Recognition of CsdE by a Helical Minibinder

A surface that mixes nonpolar and charged side chains poses a double problem: a binder has to shield the nonpolar groups from water while leaving each charge either solvated or paired. Such a site, formed by helices and loops on the sulfur acceptor protein CsdE from Gammaproteobacteria, was the target of a 70-residue minibinder. None of the designs was made or assayed, and all structures and binding effects are predictions.

Target sequence: MTELNRNAIQAQLKACTSKEATFKELVSLSKQLERLTDAEKIEENKVKGCESAVWLIERQENGVCSFKADSDAKLMRGVLMVILSLANGHSKAELQATDLAAELNEFNLSSYLTSSRTNGILGILQQIQT

Starting binder: NISKKDRDEFMDHLADAFDQPSPMDKLLSYVRSFNKKDRLKLLKSALSIFETYGGSPKSIKALRKEIKKN

In the starting model, the binder's first helix supplied most of the interface. Its M11, L14, A15 and F18 gathered around target F23, joined by I49 and Y53 from the third helix. Binder R7, D12 and D16 formed salt bridges with target E20, K19 and R117, respectively. Binder D19 also paired with R117 and hydrogen-bonded to the target backbone at K74, L75 and M76. A script derived each candidate from the current lead, meaning the best design up to that point.

1. The first candidate combined M11I and I49F, and the predicted effect was negative. In the first helix, isoleucine still touched target K19 and E20 but, unlike methionine, missed F23. In the third, the new phenylalanine added target K24, while binder Y53 lost F23 and its backbone hydrogen bond to target K74. Poorer packing around F23 was a plausible cause, and the starting design remained the current lead.

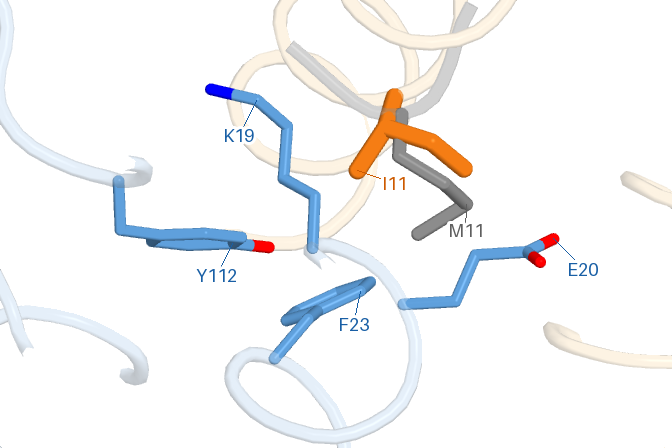
M11I beside target K19, E20 and F23, with the old side chain in gray, the new one in orange and target residues in blue. In every panel, a dashed line is a polar contact in that particular model; a bond that most other predictions lack is treated as absent in the text.

2. For D12N with D19L, the predicted effect was strongly negative. Both changes removed a carboxylate from the first helix, one paired with target K19 and the other with target R117 and the backbone from K74 to M76. The binder could no longer be placed reliably, which suggested that some of these polar bonds had fixed its position.

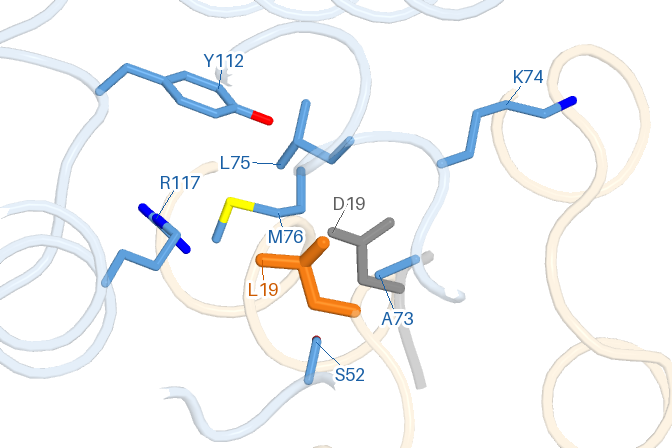
D19L with target K74, L75, M76 and R117.

3. D8V and M11H together had a strongly negative predicted effect. Binder D8 had rested against target K19, and M11 against K19, E20 and F23. A polar histidine ring may be a poor substitute for a flexible nonpolar chain, but no dependable model of the complex emerged to show which change mattered.

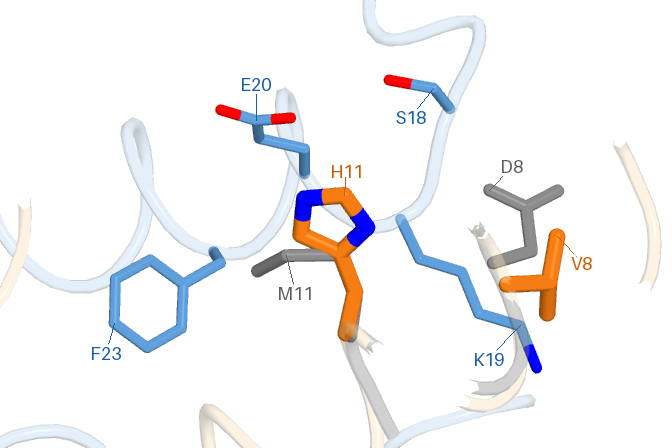
M11H and D8V, overlaid on the earlier design's pose, near target S18, K19, E20 and F23.

4. With Q20Y and I49M, the predicted effect was positive. Binder Q20, in the loop after the first helix, had lacked a lasting partner, whereas tyrosine lay against target S52 and A73. Methionine at 49 kept the contact with target F23 and extended to E20. Either change could have helped by covering more surface, and both were carried forward in the new lead.

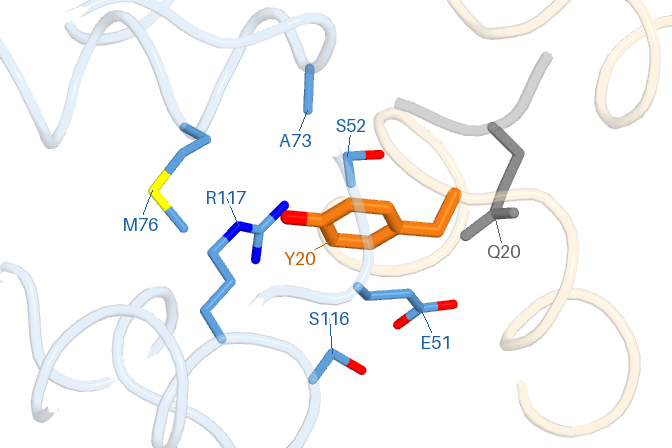
Q20Y with target E51, S52, A73 and R117.

5. The pair D19I and Y20S gave a strongly negative predicted effect. Isoleucine could not reproduce the aspartate's bonds to the target backbone and R117, and serine offered little to replace the ring on target S52 and A73. As in candidate 2, loss of binder D19 came with an uncertain binding mode.

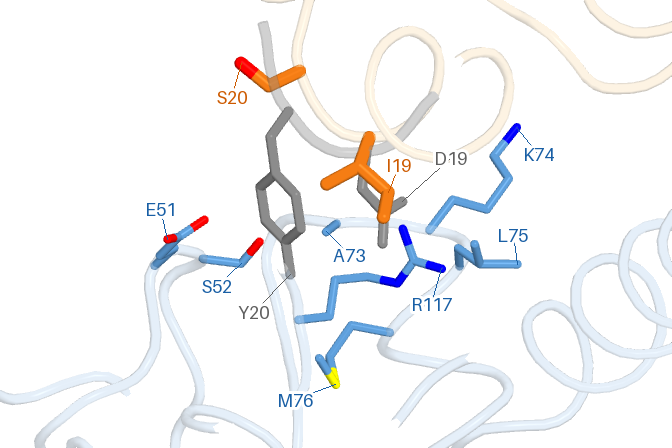
D19I and Y20S among target S52, A73, K74, L75, M76 and R117.

6. This candidate carried M11I, D12L, Y20W and Y53W, with a negative predicted effect. Isoleucine again missed target F23, and leucine gave up the salt bridge to target K19 while adding contact with Y112. Binder W20 kept only target A73. Binder W53 touched target V27 and K31 but lost F23, K24 and the backbone hydrogen bond to K74. The losses were too widespread to assign to one change.

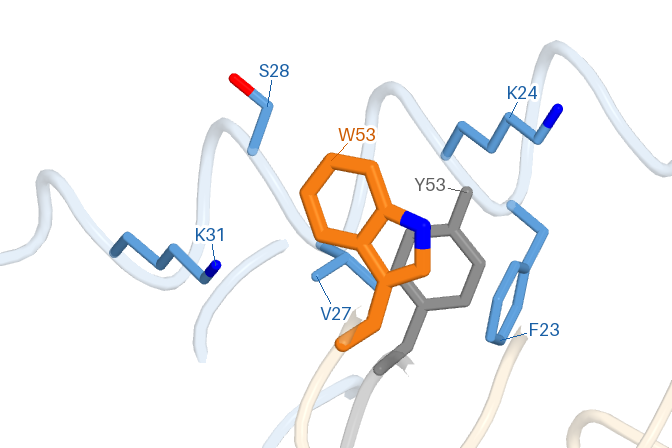
Y53W with target F23, K24, V27 and K31.

7. The predicted effect of D8E with N70Q was neutral. The longer glutamate added a hydrogen bond to the backbone of target K19, while the binder's terminal residue stayed unengaged. The new bond may have done little more than replace one to water, and neither change was kept.

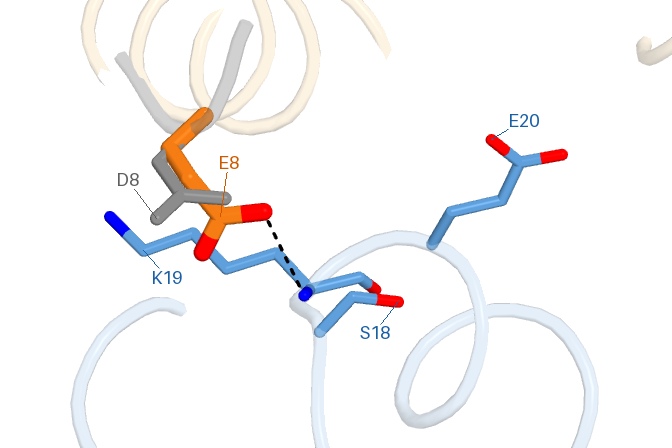
D8E beside target S18, K19 and E20.

8. When R7K was paired with P23R, the predicted effect was positive. Binder R7 no longer held its original salt bridge in the current lead, and lysine found no partner either. In the second helix, arginine replaced an unengaged proline and paired with target E51, although binder Y20 slipped off target A73. The new charge pair was the likeliest source of the gain, and this candidate became the current lead.

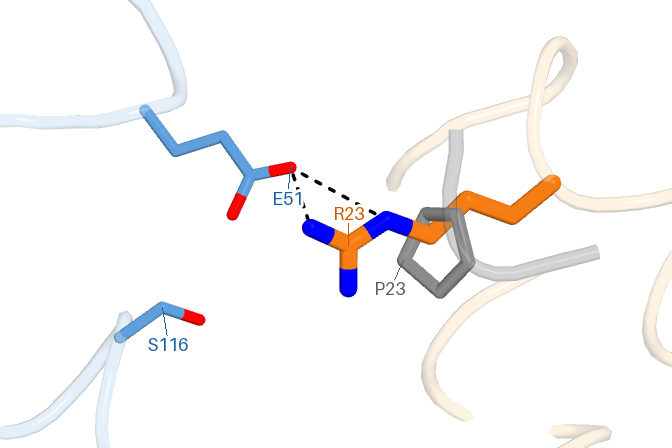
P23R with target E51 and S116.

9. D19S and R23K produced a strongly negative predicted effect. Lysine preserved the salt bridge to target E51, but serine only grazed target A73, L75 and Y112, losing the aspartate's hydrogen bonds and its pairing with R117. This pointed to binder D19 as the main loss: a short, neutral hydroxyl apparently could not replace a carboxylate, which can accept bonds from backbone amides while balancing an arginine.

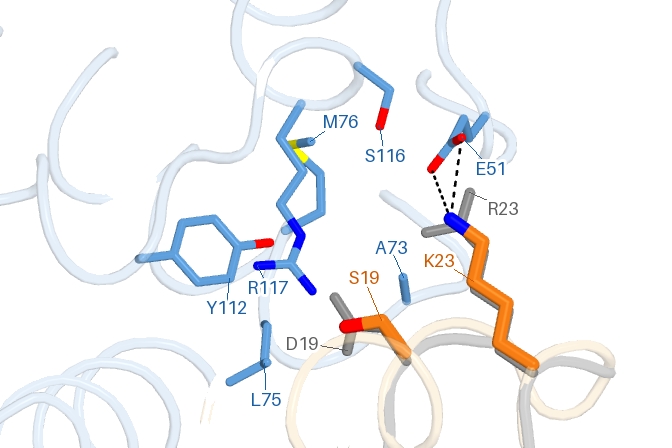
D19S and R23K with target E51, A73, L75, Y112 and R117.

10. Combining D12E and A15G was neutral in its predicted effect. Glutamate kept the salt bridge to target K19, though not the packing. Glycine lost alanine's hold on target F23 and its backbone hydrogen bond to R117, leaving only glancing contact. Those interactions seemed dispensable here, but the current lead stood.

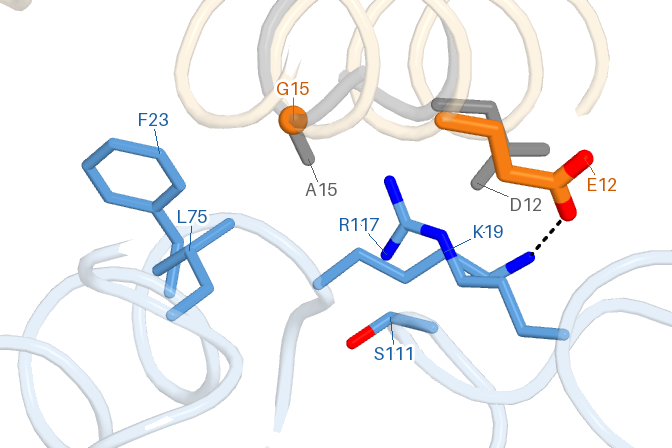
A15G and D12E near target K19, F23, L75 and R117.

11. For M11L with D38E, the predicted effect was negative. Binder position 38, in the third helix, had no lasting target contact with either acid, so position 11 was the probable cause. Leucine, like isoleucine, retained target K19 and E20 but lost F23. Nonpolar character alone seemed insufficient without the reach of methionine's unbranched chain.

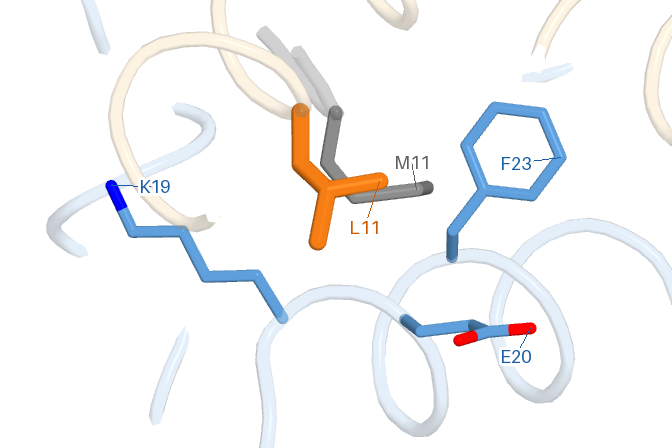
M11L beside target K19, E20 and F23.

12. A15Q and Y20L had no appreciable predicted effect. Glutamine lay against target L75 in place of alanine's contacts with F23 and R117. Leucine kept the tyrosine's packing on target E51 and S52 but not R117, suggesting that binder position 20 did not strictly need a ring. Neither change was adopted.

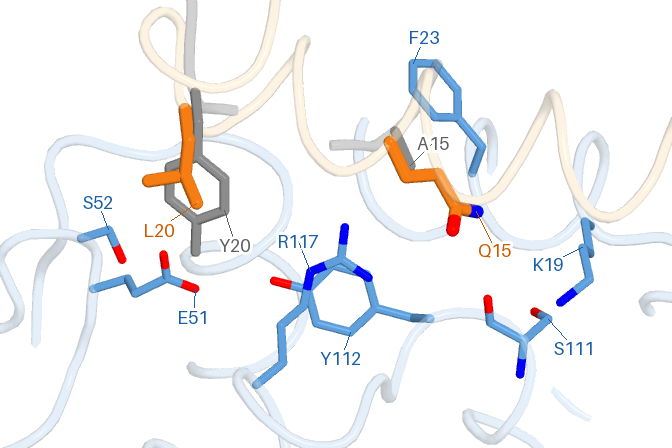
A15Q and Y20L with target F23, E51, S52 and R117.

13. The changes L14F, F18Y, Y20Q and Y53A came together, and their predicted effect was negative. Binder F14 still met target F23, binder Y18 added target V27, and binder Q20 hydrogen-bonded to target E51 while losing S52 and R117. Alanine at 53 lost target K24 and the backbone hydrogen bond to K74. Reduced coverage at positions 20 and 53 may have outweighed the gains.

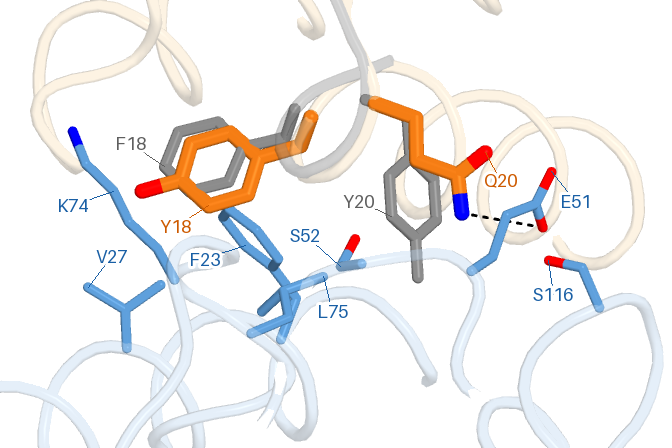
F18Y and Y20Q among target F23, V27, E51, S52, K74 and L75.

14. With K7R, D8E, R23A and L40K, the predicted effect was positive. Binder E8 hydrogen-bonded to the backbone of target K19, and binder Y20 gained target S116. Alanine surrendered the salt bridge to target E51, while binder positions 7 and 40 remained without stable partners. The contacts did not fully explain the gain, since D8E had brought none in candidate 7. All four changes passed into the current lead.

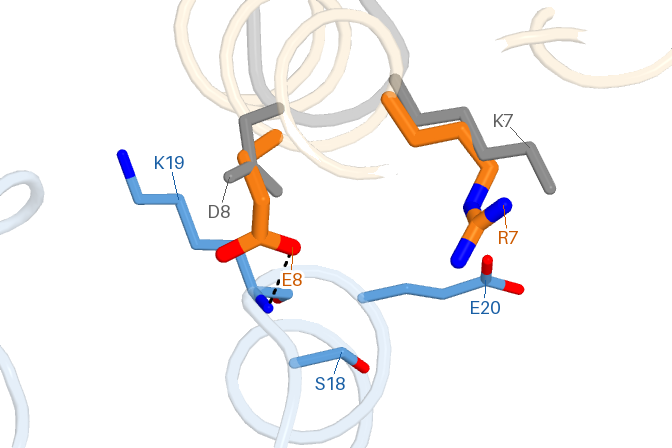
D8E and K7R near target S18, K19 and E20.

15. E8I together with M49Y had a negative predicted effect. Isoleucine still touched target K19, but its side chain could not bond to the backbone. Tyrosine kept target F23 and lost E20, and binder L14 also came away from F23. As in candidate 1, a ring at position 49 may have disturbed neighbouring packing.

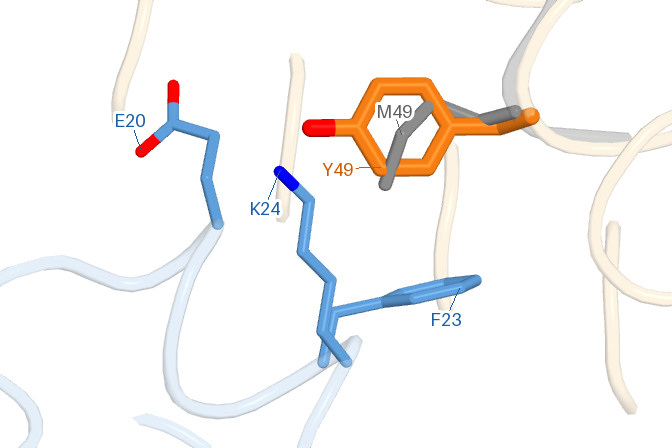
M49Y with target E20, F23 and K24.

16. The predicted effect of D19W with Y53W was strongly negative. Bulky indoles replaced both the aspartate bonded to the target backbone and the tyrosine lying across target F23, K24 and V27. No trustworthy arrangement of the complex resulted. The outcome matched earlier replacements of binder D19, although Y53W may have contributed.

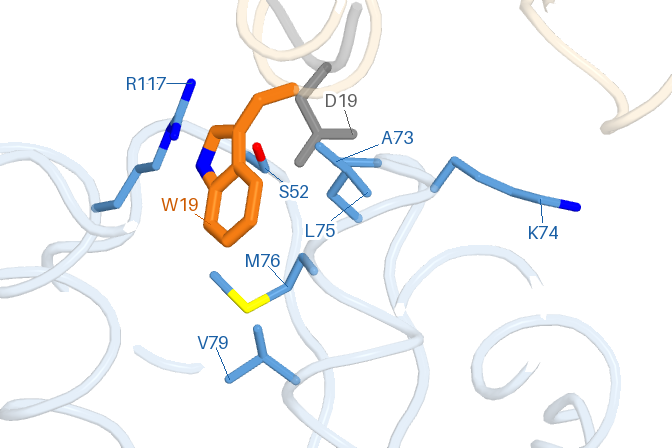
D19W with target A73, K74, L75, M76 and R117.

17. For F18I and D19P, the predicted effect was also strongly negative. Binder F18 had spanned target F23, K74 and L75, a stretch that isoleucine might cover poorly. Proline removed the adjacent carboxylate and could have distorted the end of the first helix. The binder's placement was too uncertain to check either explanation.

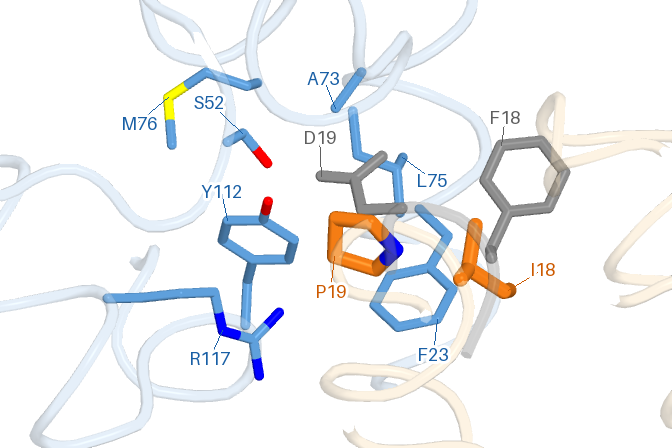
D19P and F18I near target F23, A73, L75, M76 and R117.

18. Introducing E8Y and A15Y gave a negative predicted effect. Binder Y15 packed against target K19, F23, L75 and Y112 and bonded to the backbone of K19 and F23. However, the hydrogen bonds from position 8 to target K19 and from the backbone of 15 to target R117 disappeared, and binder Y20 lost target E51 and S116. The added bulk seemed to win contacts at the expense of the surrounding fit.

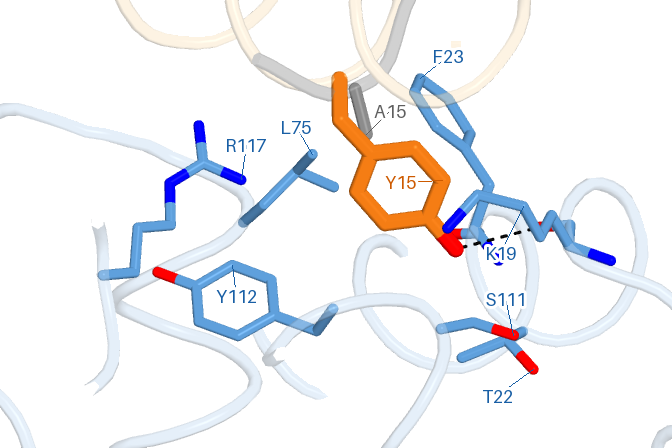
A15Y among target K19, F23, L75, Y112 and R117.

19. With E8K, D12Q, D16E and Y20S, the predicted effect was strongly negative. Lysine and glutamine lost, respectively, the hydrogen bond and the salt bridge to target K19. Binder D16 had bonded to target S115 and R117, whereas glutamate sat near the like charge of target E51. Serine at 20 held no lasting contact. Lost pairing, repulsion and reduced packing could all have contributed, and the current lead was unchanged.

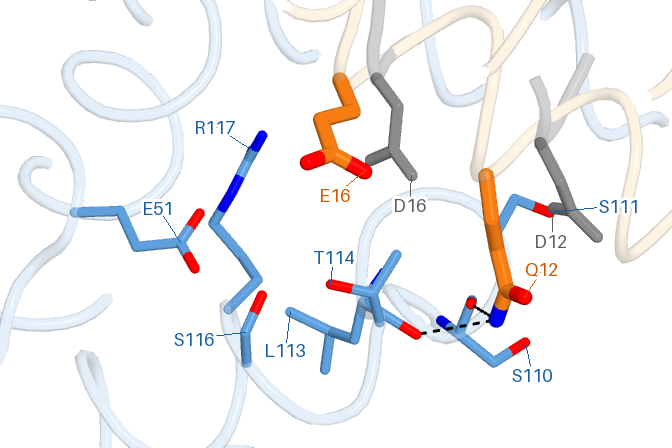
D12Q and D16E with target E51, S111, S116 and R117.

The best design overall was candidate 14, whose predicted binding was far better than that of the starting binder. Its net changes were D8E, Q20Y, P23A, L40K and I49M, and its interface was modelled with confidence.

Final binder: NISKKDREEFMDHLADAFDYPSAMDKLLSYVRSFNKKDRKKLLKSALSMFETYGGSPKSIKALRKEIKKN

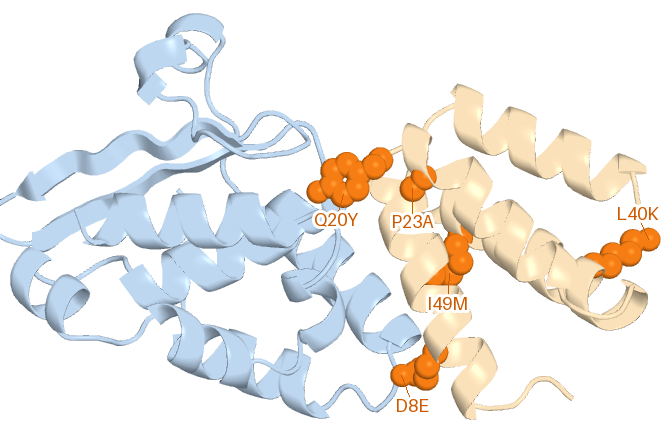
The whole final complex, with the target in pale blue, the binder in pale orange and side chains that differ from the start as orange spheres.

Because changes always came in groups, the preferences of single positions are inferences. Most consistently, the predictions favored aspartate at binder position 19, bonded to the target backbone from K74 to M76 and paired with R117. Every candidate that replaced it fared much worse. They also favored keeping binder D16 near target R117, and acids at positions 8 and 12 beside target K19, where either aspartate or glutamate served. A salt bridge from binder position 23 to target E51 appeared optional.

Around target F23, the predictions favored a nonpolar cluster of binder M11, L14, F18, M49 and Y53. At binder position 20 they favored tyrosine against target E51 and S52, with leucine tolerated, and at 15 they accepted alanine, glycine or glutamine. The changes they suggested avoiding in the binder were branched side chains or histidine at 11, aromatic rings at 15 or 49, serine at 20, tryptophan or alanine at 53, and above all any loss of D19.